# Antibody Fv variants against an archaeal FeS cluster biogenesis domain

The target was the FeS cluster biogenesis domain-containing protein of an Archaeoglobales archaeon.

Target sequence: MLISEKAVEYLRENSIKEIRLSLFFDCSIKIKIELRKETSGQGIDFGGINVIADEDTLLFLEGLVIDVDLSNGGLIFRPE

Starting Fv, numbered sequentially along each chain: VH: EVQLQESGPSLVKPSQTLSLTCSVTGDSVADNNWSWIRKFPGNKLEYMGYIEDDGSTTYHPSLKSRISITRDTSKNQYYLQLNSVTTEDTATYYCARYGGDYWGQGTSVTVSS VL: DIVLTQSPATLSVTPGDSVSLSCRASQSVEDLLHWYQQKSHESPRLLIKYADNRMSGIPSRFSGSGSGTDFTLSINSVETEDFGMYFCQQSYRGRYTFGGGTKLEIK

Structure prediction before any mutation:
């Protein structure tokens, strides 16, 4: 899993220090994103953003990149 | 509406420290990231650095040995200190919100004997 | 450092003309390229963020395009208030640099 440079910059502009990623089921497997202005320090660092996800979530996200779509105002997932 | 205003001396002697203040209204210095940028004679812009909402700083590598950006959240201000100035530091200095959507008016600083 | 090269240095036009301003990066900055306008005696004003995202309040005659190393700011039907300096700026990996600027002036 990678975070694009655009997403890192977008998160920094919004003072976000940590992203928490988890899976949930709602007719299909979907990803929950939680943004925090403080960091636990226990995750994986991507350009100054702490990412917390369990192993199953990281496996599900393999080959995807966290990016930004400013026309929709938020974070998205894209294939590498 | 977010407004930024630079203040400080317009003339500084070589080898002294340049100290500038940015006063912020319409937003909280404690809740955002804040930058200093300067424009040299000849319209060349240089991004000097920024301070984050947690107080951490990032500086342009060429300035890292002599720059300091600090803040006072109780006054809603942040500051630039540039040590050991030379005539090459003569510029217009701007404070700006990180990301570049709000800028101060700029303050002209001349470094001269 | 990533060097941003803007061309032309000066562009002389008549109001109503459409123009394109170029910014080239010495290495890929992906789409982390931003455009500013600075009129005489004013502060820089952010026009376009992330190559093609026009900021709120910026007239629709301004548009941005490009990615990687080659970027363009387009102004369709230049108005008299558009004359001034235009700068590109990159934010790739926290090493921010500006281009040398393009002066848009009345012919």

All structures and effects on binding described here are computational estimates, not measurements.

## VH D to Y at position 53; VL E to K at position 30

VH D53 in CDR-H2 formed a salt bridge with target K17, and VL E30 in CDR-L1 lay against target E5. The variant underperformed the starting design in silico. VH Y53 contacted target S15 and K17 and hydrogen-bonded to the K37 backbone, while VL K30 stayed against E5. VH E52 also lost its bridge to K17, so reduced charge pairing there may have outweighed the gains.

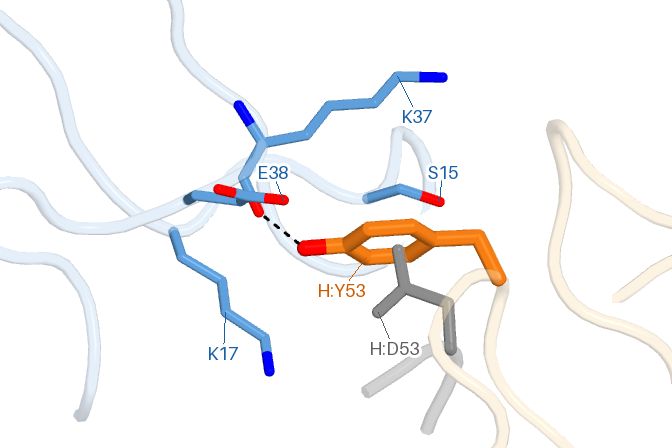
VH D to Y at position 53 with target S15, K17, K37 and E38 (old side chain gray, new orange, target blue). Only one of the repeated predictions is pictured each time, with dashes for its possible hydrogen bonds; the text follows the consensus of the predictions, so the two can differ.

## VH Y to Q at position 98

VH Y98 in CDR-H3 hydrogen-bonded to target E9 and covered helix residues E9, R12 and E13. Predicted binding was essentially unchanged, and the starting design remained the current lead. Glutamine retained only the E13 contact, but VH Y50 and E52 made new polar contacts with target R12, possibly compensating.

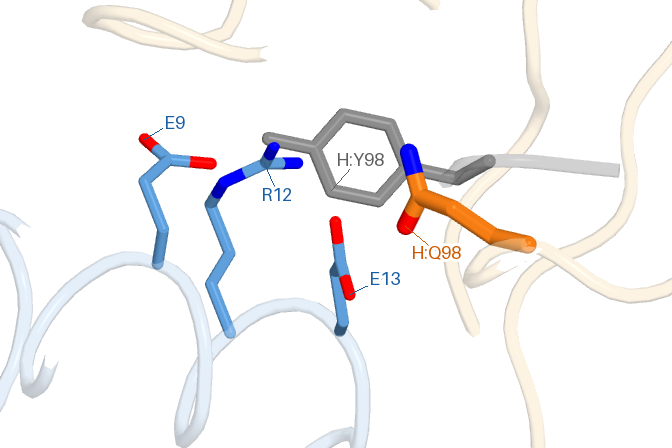
VH Y to Q at position 98 with target E9, R12 and E13.

## VH Y to E at position 98; VL L to K at position 32

VH Y98 was replaced again, together with VL L32, which rested on target E5, K6 and E9. The modelled interaction became far weaker, with no reliable placement of the Fv. Glutamate may have been repelled by target E9 and E13, or lysine may have been a poor replacement for leucine beside target K6.

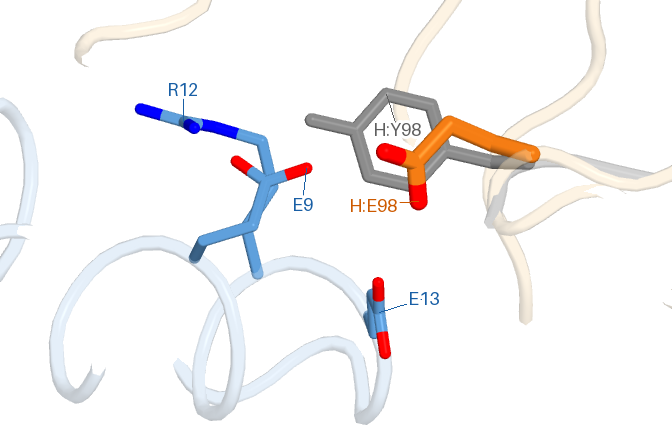
VH Y to E at position 98, overlaid on the earlier pose, with target E9, R12 and E13.

## VL D to E at position 31

VL D31 in CDR-L1 lay against target K6 and formed a salt bridge with it. This substitution was computed to be favorable, and the variant became the current lead. VL E31 kept the bridge without the close packing. Its extra methylene presumably let the carboxylate meet the lysine more comfortably.

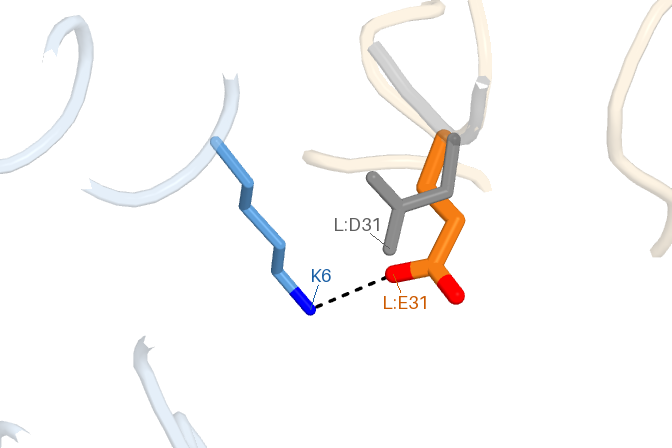
VL D to E at position 31 with target K6.

## VH D to V at position 54; VL Y to E at position 50

In the current lead, VH D54 only grazed target K17. VL Y50 in CDR-L2 contacted target K6, E9 and L70 and hydrogen-bonded to E13 and the Y10 backbone. The variant was a much poorer predicted binder and had no dependable pose. Exchanging such a well-connected ring for an acid near two target glutamates seemed the likelier cause.

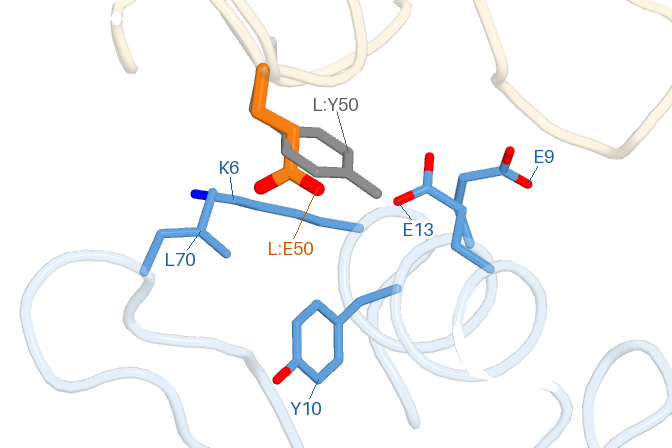
VL Y to E at position 50, overlaid on the earlier pose, with target K6, E9, Y10, E13 and L70.

## VH E to L at position 52; VL Y to F at position 92

VH E52 paired with target K17, and VL Y92 in CDR-L3 leaned on target E5. The variant performed comparably in silico and was not retained. VH L52 traded the salt bridge for packing against target R12. VL F92 preserved the E5 contact, suggesting that the hydroxyl was dispensable.

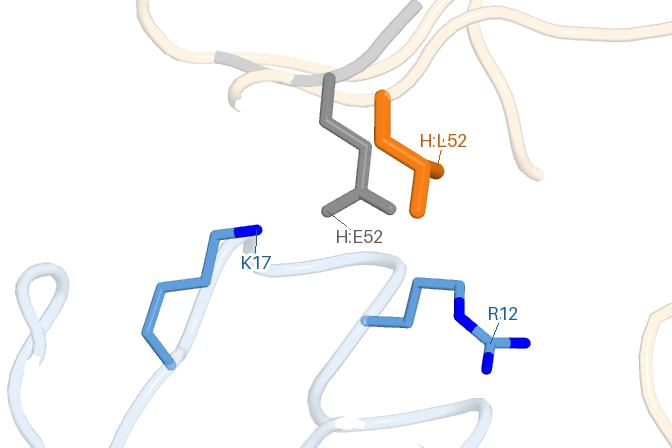
VH E to L at position 52 with target R12 and K17.

## VL N to E at position 53; VL Y to R at position 96

VL N53 in CDR-L2 touched target loop residue L70, while VL Y96 in CDR-L3 contacted and hydrogen-bonded to target E9. The pair was computed to be neutral and was dropped. VL E53 added a salt bridge to target K6, and VL R96 bridged to E9 and E13. The cost of desolvating these charges may have cancelled their benefit.

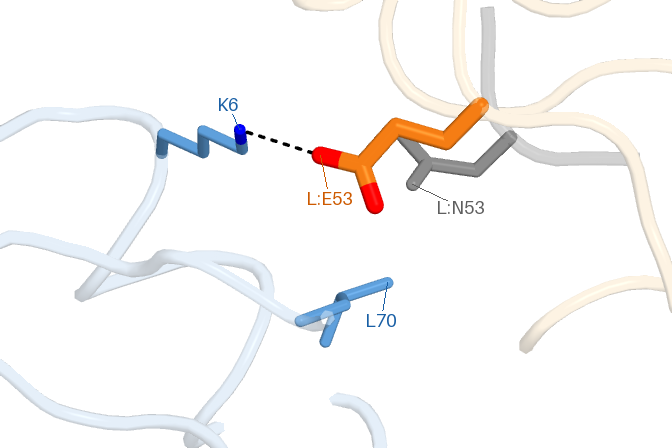
VL N to E at position 53 with target K6 and L70.

## VH D to T at position 54

VH D54 in CDR-H2 had only marginal contact with target K17. The modelled interaction held steady, leaving the current lead in place. Threonine was equally peripheral, so the charge here apparently contributed little in this design.

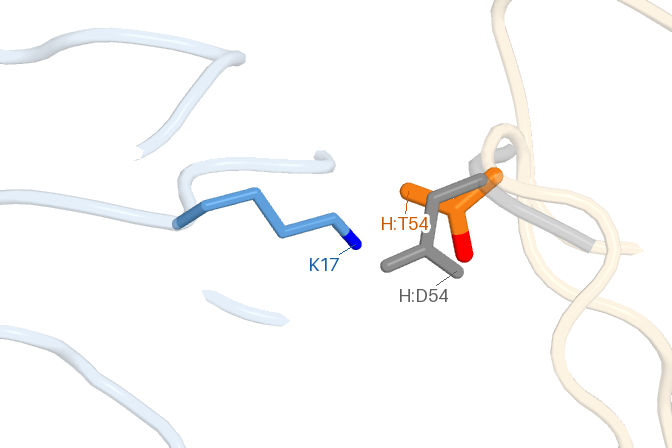
VH D to T at position 54 with target K17.

## VH Y to D at position 98; VL Y to K at position 50

Both tyrosines contacted target E9 and E13, with VH Y98 also reaching R12 and VL Y50 reaching K6, Y10 and L70. Replacing them was expected to hurt severely, and no credible pose emerged. Losing both rings probably stripped much of the packing from the target helix, while the aspartate brought negative charge toward its glutamates.

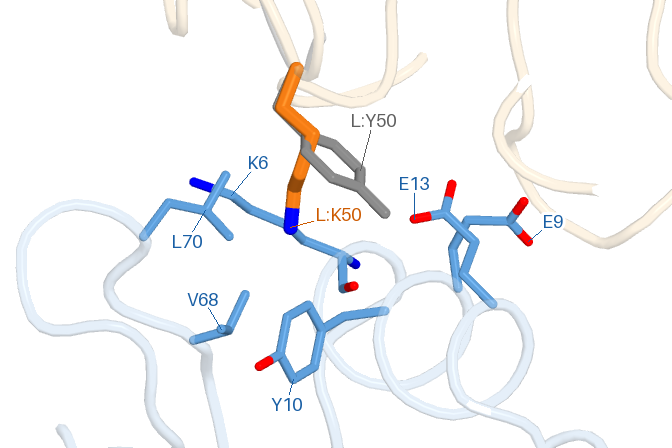
VL Y to K at position 50, overlaid on the earlier pose, with target K6, E9, Y10, E13, V68 and L70.

## VL E to D at position 30; VL Y to N at position 96

VL E30 lay against target E5, and VL Y96 hydrogen-bonded to target E9. The variant roughly matched the current lead in silico and was set aside. VL D30 sat close to the like-charged E5, and VL N96 had no persistent target contact. New hydrogen bonds, including one from VL S91 to target E9, may have offset this.

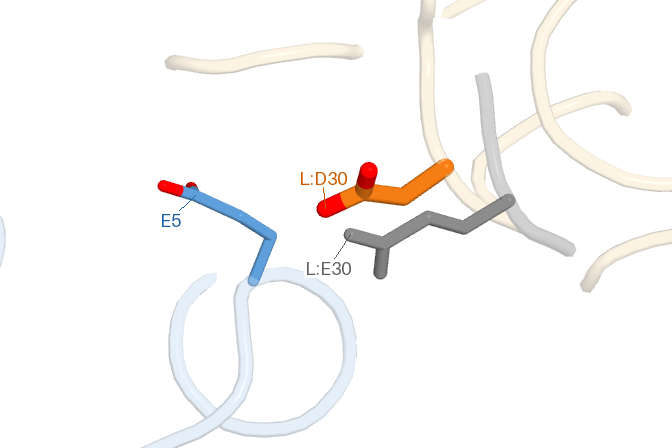
VL E to D at position 30 with target E5.

## VH N to Y at position 33; VL R to F at position 93

VH N33 in CDR-H1 hydrogen-bonded to the backbone of target R12, and VL R93 in CDR-L3 formed a salt bridge with target E5. The pair was computed to be strongly unfavorable, leaving the pose uncertain. Either bulky ring could have disrupted a polar anchor, and their effects could not be separated.

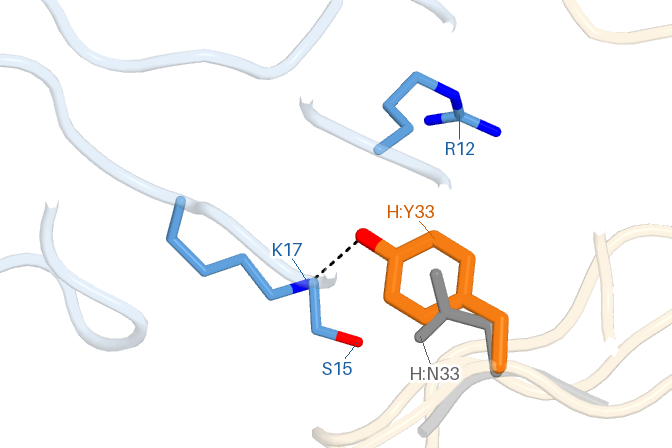
VH N to Y at position 33 with target R12, S15 and K17.

## VH S to K at position 56; VL N to Y at position 53

VH S56 in CDR-H2 had no lasting target contact, whereas VL N53 touched target L70. The modelled interaction grew stronger, and both substitutions entered the current lead. VL Y53 rested on L70, plausibly giving the leucine a broader nonpolar partner. VH K56 still lacked a stable contact, although an indirect contribution could not be excluded.

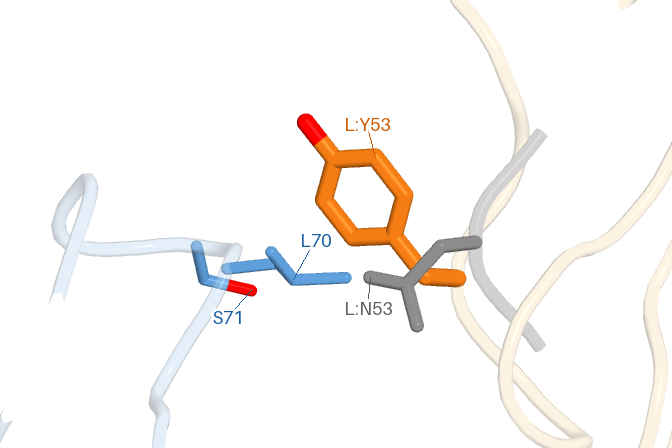
VL N to Y at position 53 with target L70 and S71.

## VL E to D at position 30; VL Y to R at position 50

VL E30 contacted target E5, while VL Y50 spanned target K6, E9 and L70 and hydrogen-bonded to E13. This variant underperformed by a wide margin in silico and could not be placed reliably. VL D30 had been tolerated in an earlier pair, which pointed to loss of the tyrosine as the probable cause.

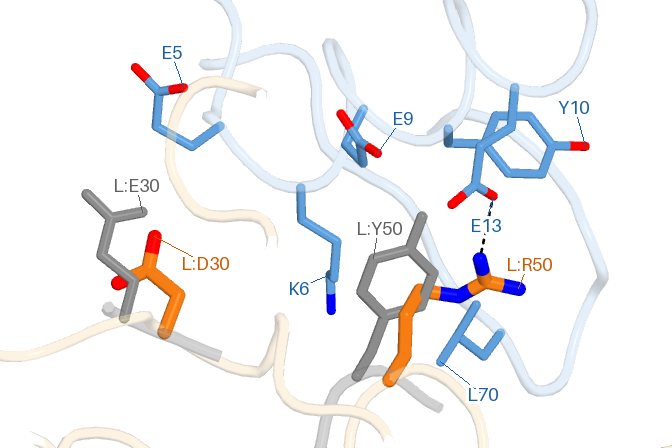
VL Y to R at position 50 and E to D at position 30 with target E5, K6, E9, Y10, E13 and L70.

## VH D to S at position 31; VH G to L at position 99

The backbone of VH D31 in CDR-H1 hydrogen-bonded to target S15, and VH G99 in CDR-H3 brushed target E13. The result was a poorer predicted binder. VH S31 lost that hydrogen bond, VH L99 hardly engaged target E9 or E13, and VH Y98 no longer lay against R12. The bulky leucine may have disturbed CDR-H3.

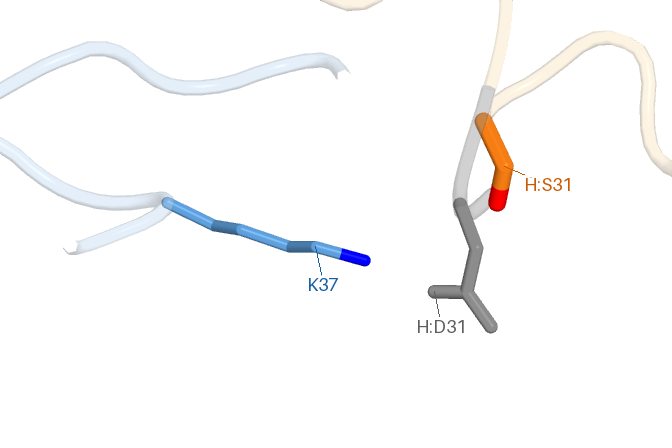
VH D to S at position 31 with target K37.

## VH D to P at position 31; VL E to Y at position 31

VH D31 bonded to target S15 through its backbone, and VL E31 paired with target K6. Together, the substitutions were expected to hurt. Proline preserved the backbone bond, but VL Y31 scarcely reached K6, making the lost salt bridge a likely explanation.

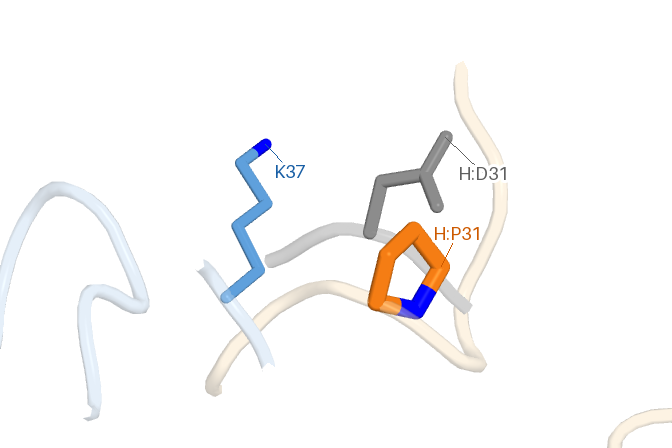
VH D to P at position 31 with target K37.

## VH Y to V at position 50; VL Y to Q at position 50

VH Y50 in CDR-H2 lay against target R12, and VL Y50 contacted target K6, E9, E13 and L70. The modelled interaction weakened sharply, with no trustworthy pose. Acidic, basic and neutral replacements of VL Y50 had now all accompanied large losses, suggesting that its ring mattered, although it was never changed alone.

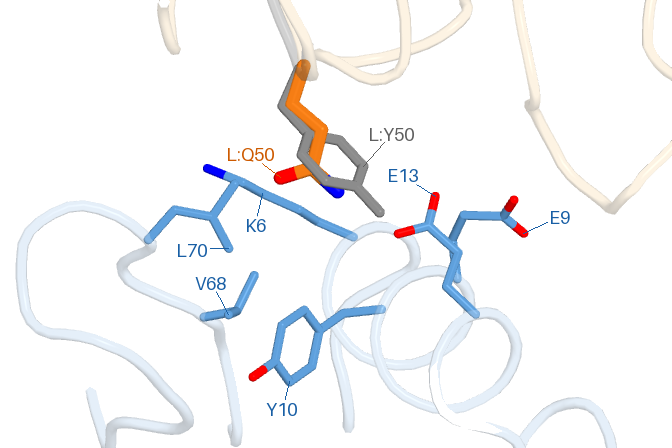
VL Y to Q at position 50, overlaid on the earlier pose, with target K6, E9, Y10, E13, V68 and L70.

## VH D to S at position 53; VH G to S at position 99

VH D53 contacted target S15 and formed a salt bridge with K17, while VH G99 only skimmed target E13. The variant outperformed the current lead in silico and replaced it. VH S99 settled against E13, and VH S53 largely withdrew from the target as VH D54 moved against K17. The small serines may have allowed a closer fit, but neither was tested alone.

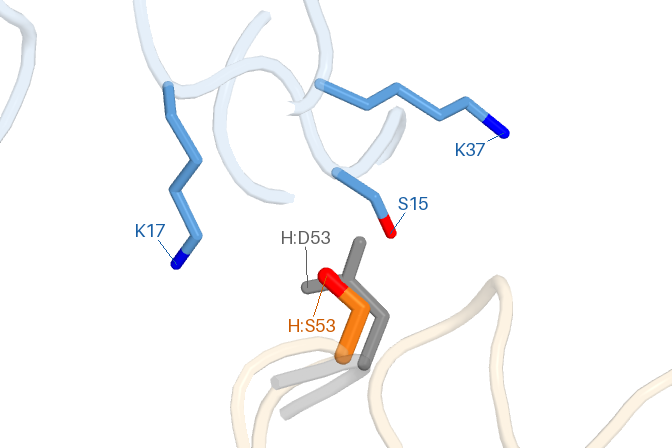
VH D to S at position 53 with target S15, K17 and K37.

## Final design and what the predictions favor

The best design carried VH S53, K56 and S99 with VL E31 and Y53. It was a far better predicted binder than the starting Fv, and its interface was modelled with moderate confidence.

Final sequence: VH: EVQLQESGPSLVKPSQTLSLTCSVTGDSVADNNWSWIRKFPGNKLEYMGYIESDGKTTYHPSLKSRISITRDTSKNQYYLQLNSVTTEDTATYYCARYSGDYWGQGTSVTVSS VL: DIVLTQSPATLSVTPGDSVSLSCRASQSVEELLHWYQQKSHESPRLLIKYADYRMSGIPSRFSGSGSGTDFTLSINSVETEDFGMYFCQQSYRGRYTFGGGTKLEIK

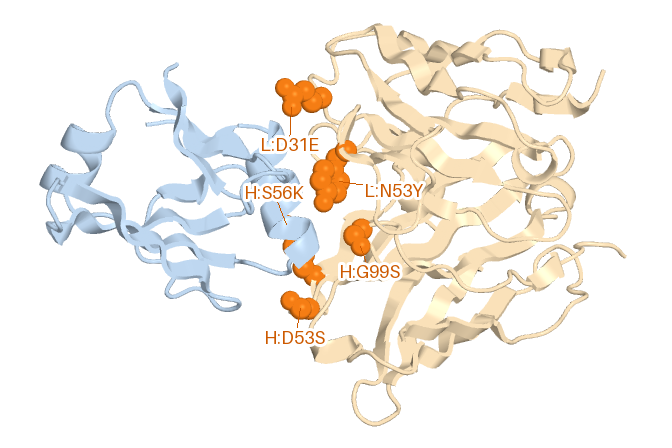
The final complex, with the target pale blue, the Fv pale orange and substituted side chains as orange spheres.

The predictions favored aromatic and nonpolar cover of the target helix bearing E5, K6, E9, R12 and E13, supplied chiefly by VL Y50, VL L32 and VH Y98, although glutamine was tolerated at VH 98. A second VL tyrosine, at position 53, appeared to suit target L70.

Opposite charges surrounded this patch: VL E31 for target K6, VL R93 for E5, VL K49 for E13, and VH E52 and D54 for K17. Only the preference for glutamate at VL 31 was isolated, and extra salt bridges brought no automatic predicted gain. Small polar residues appeared suitable at VH 33, beside target R12 and S15, and at VH 53 and 99.

On the evidence of paired substitutions, the predictions argued against replacing VL Y50, placing an acid at VH 98, removing the acid at VL 31, adding bulk at VH 53 or 99, or putting aromatic rings at both VH 33 and VL 93.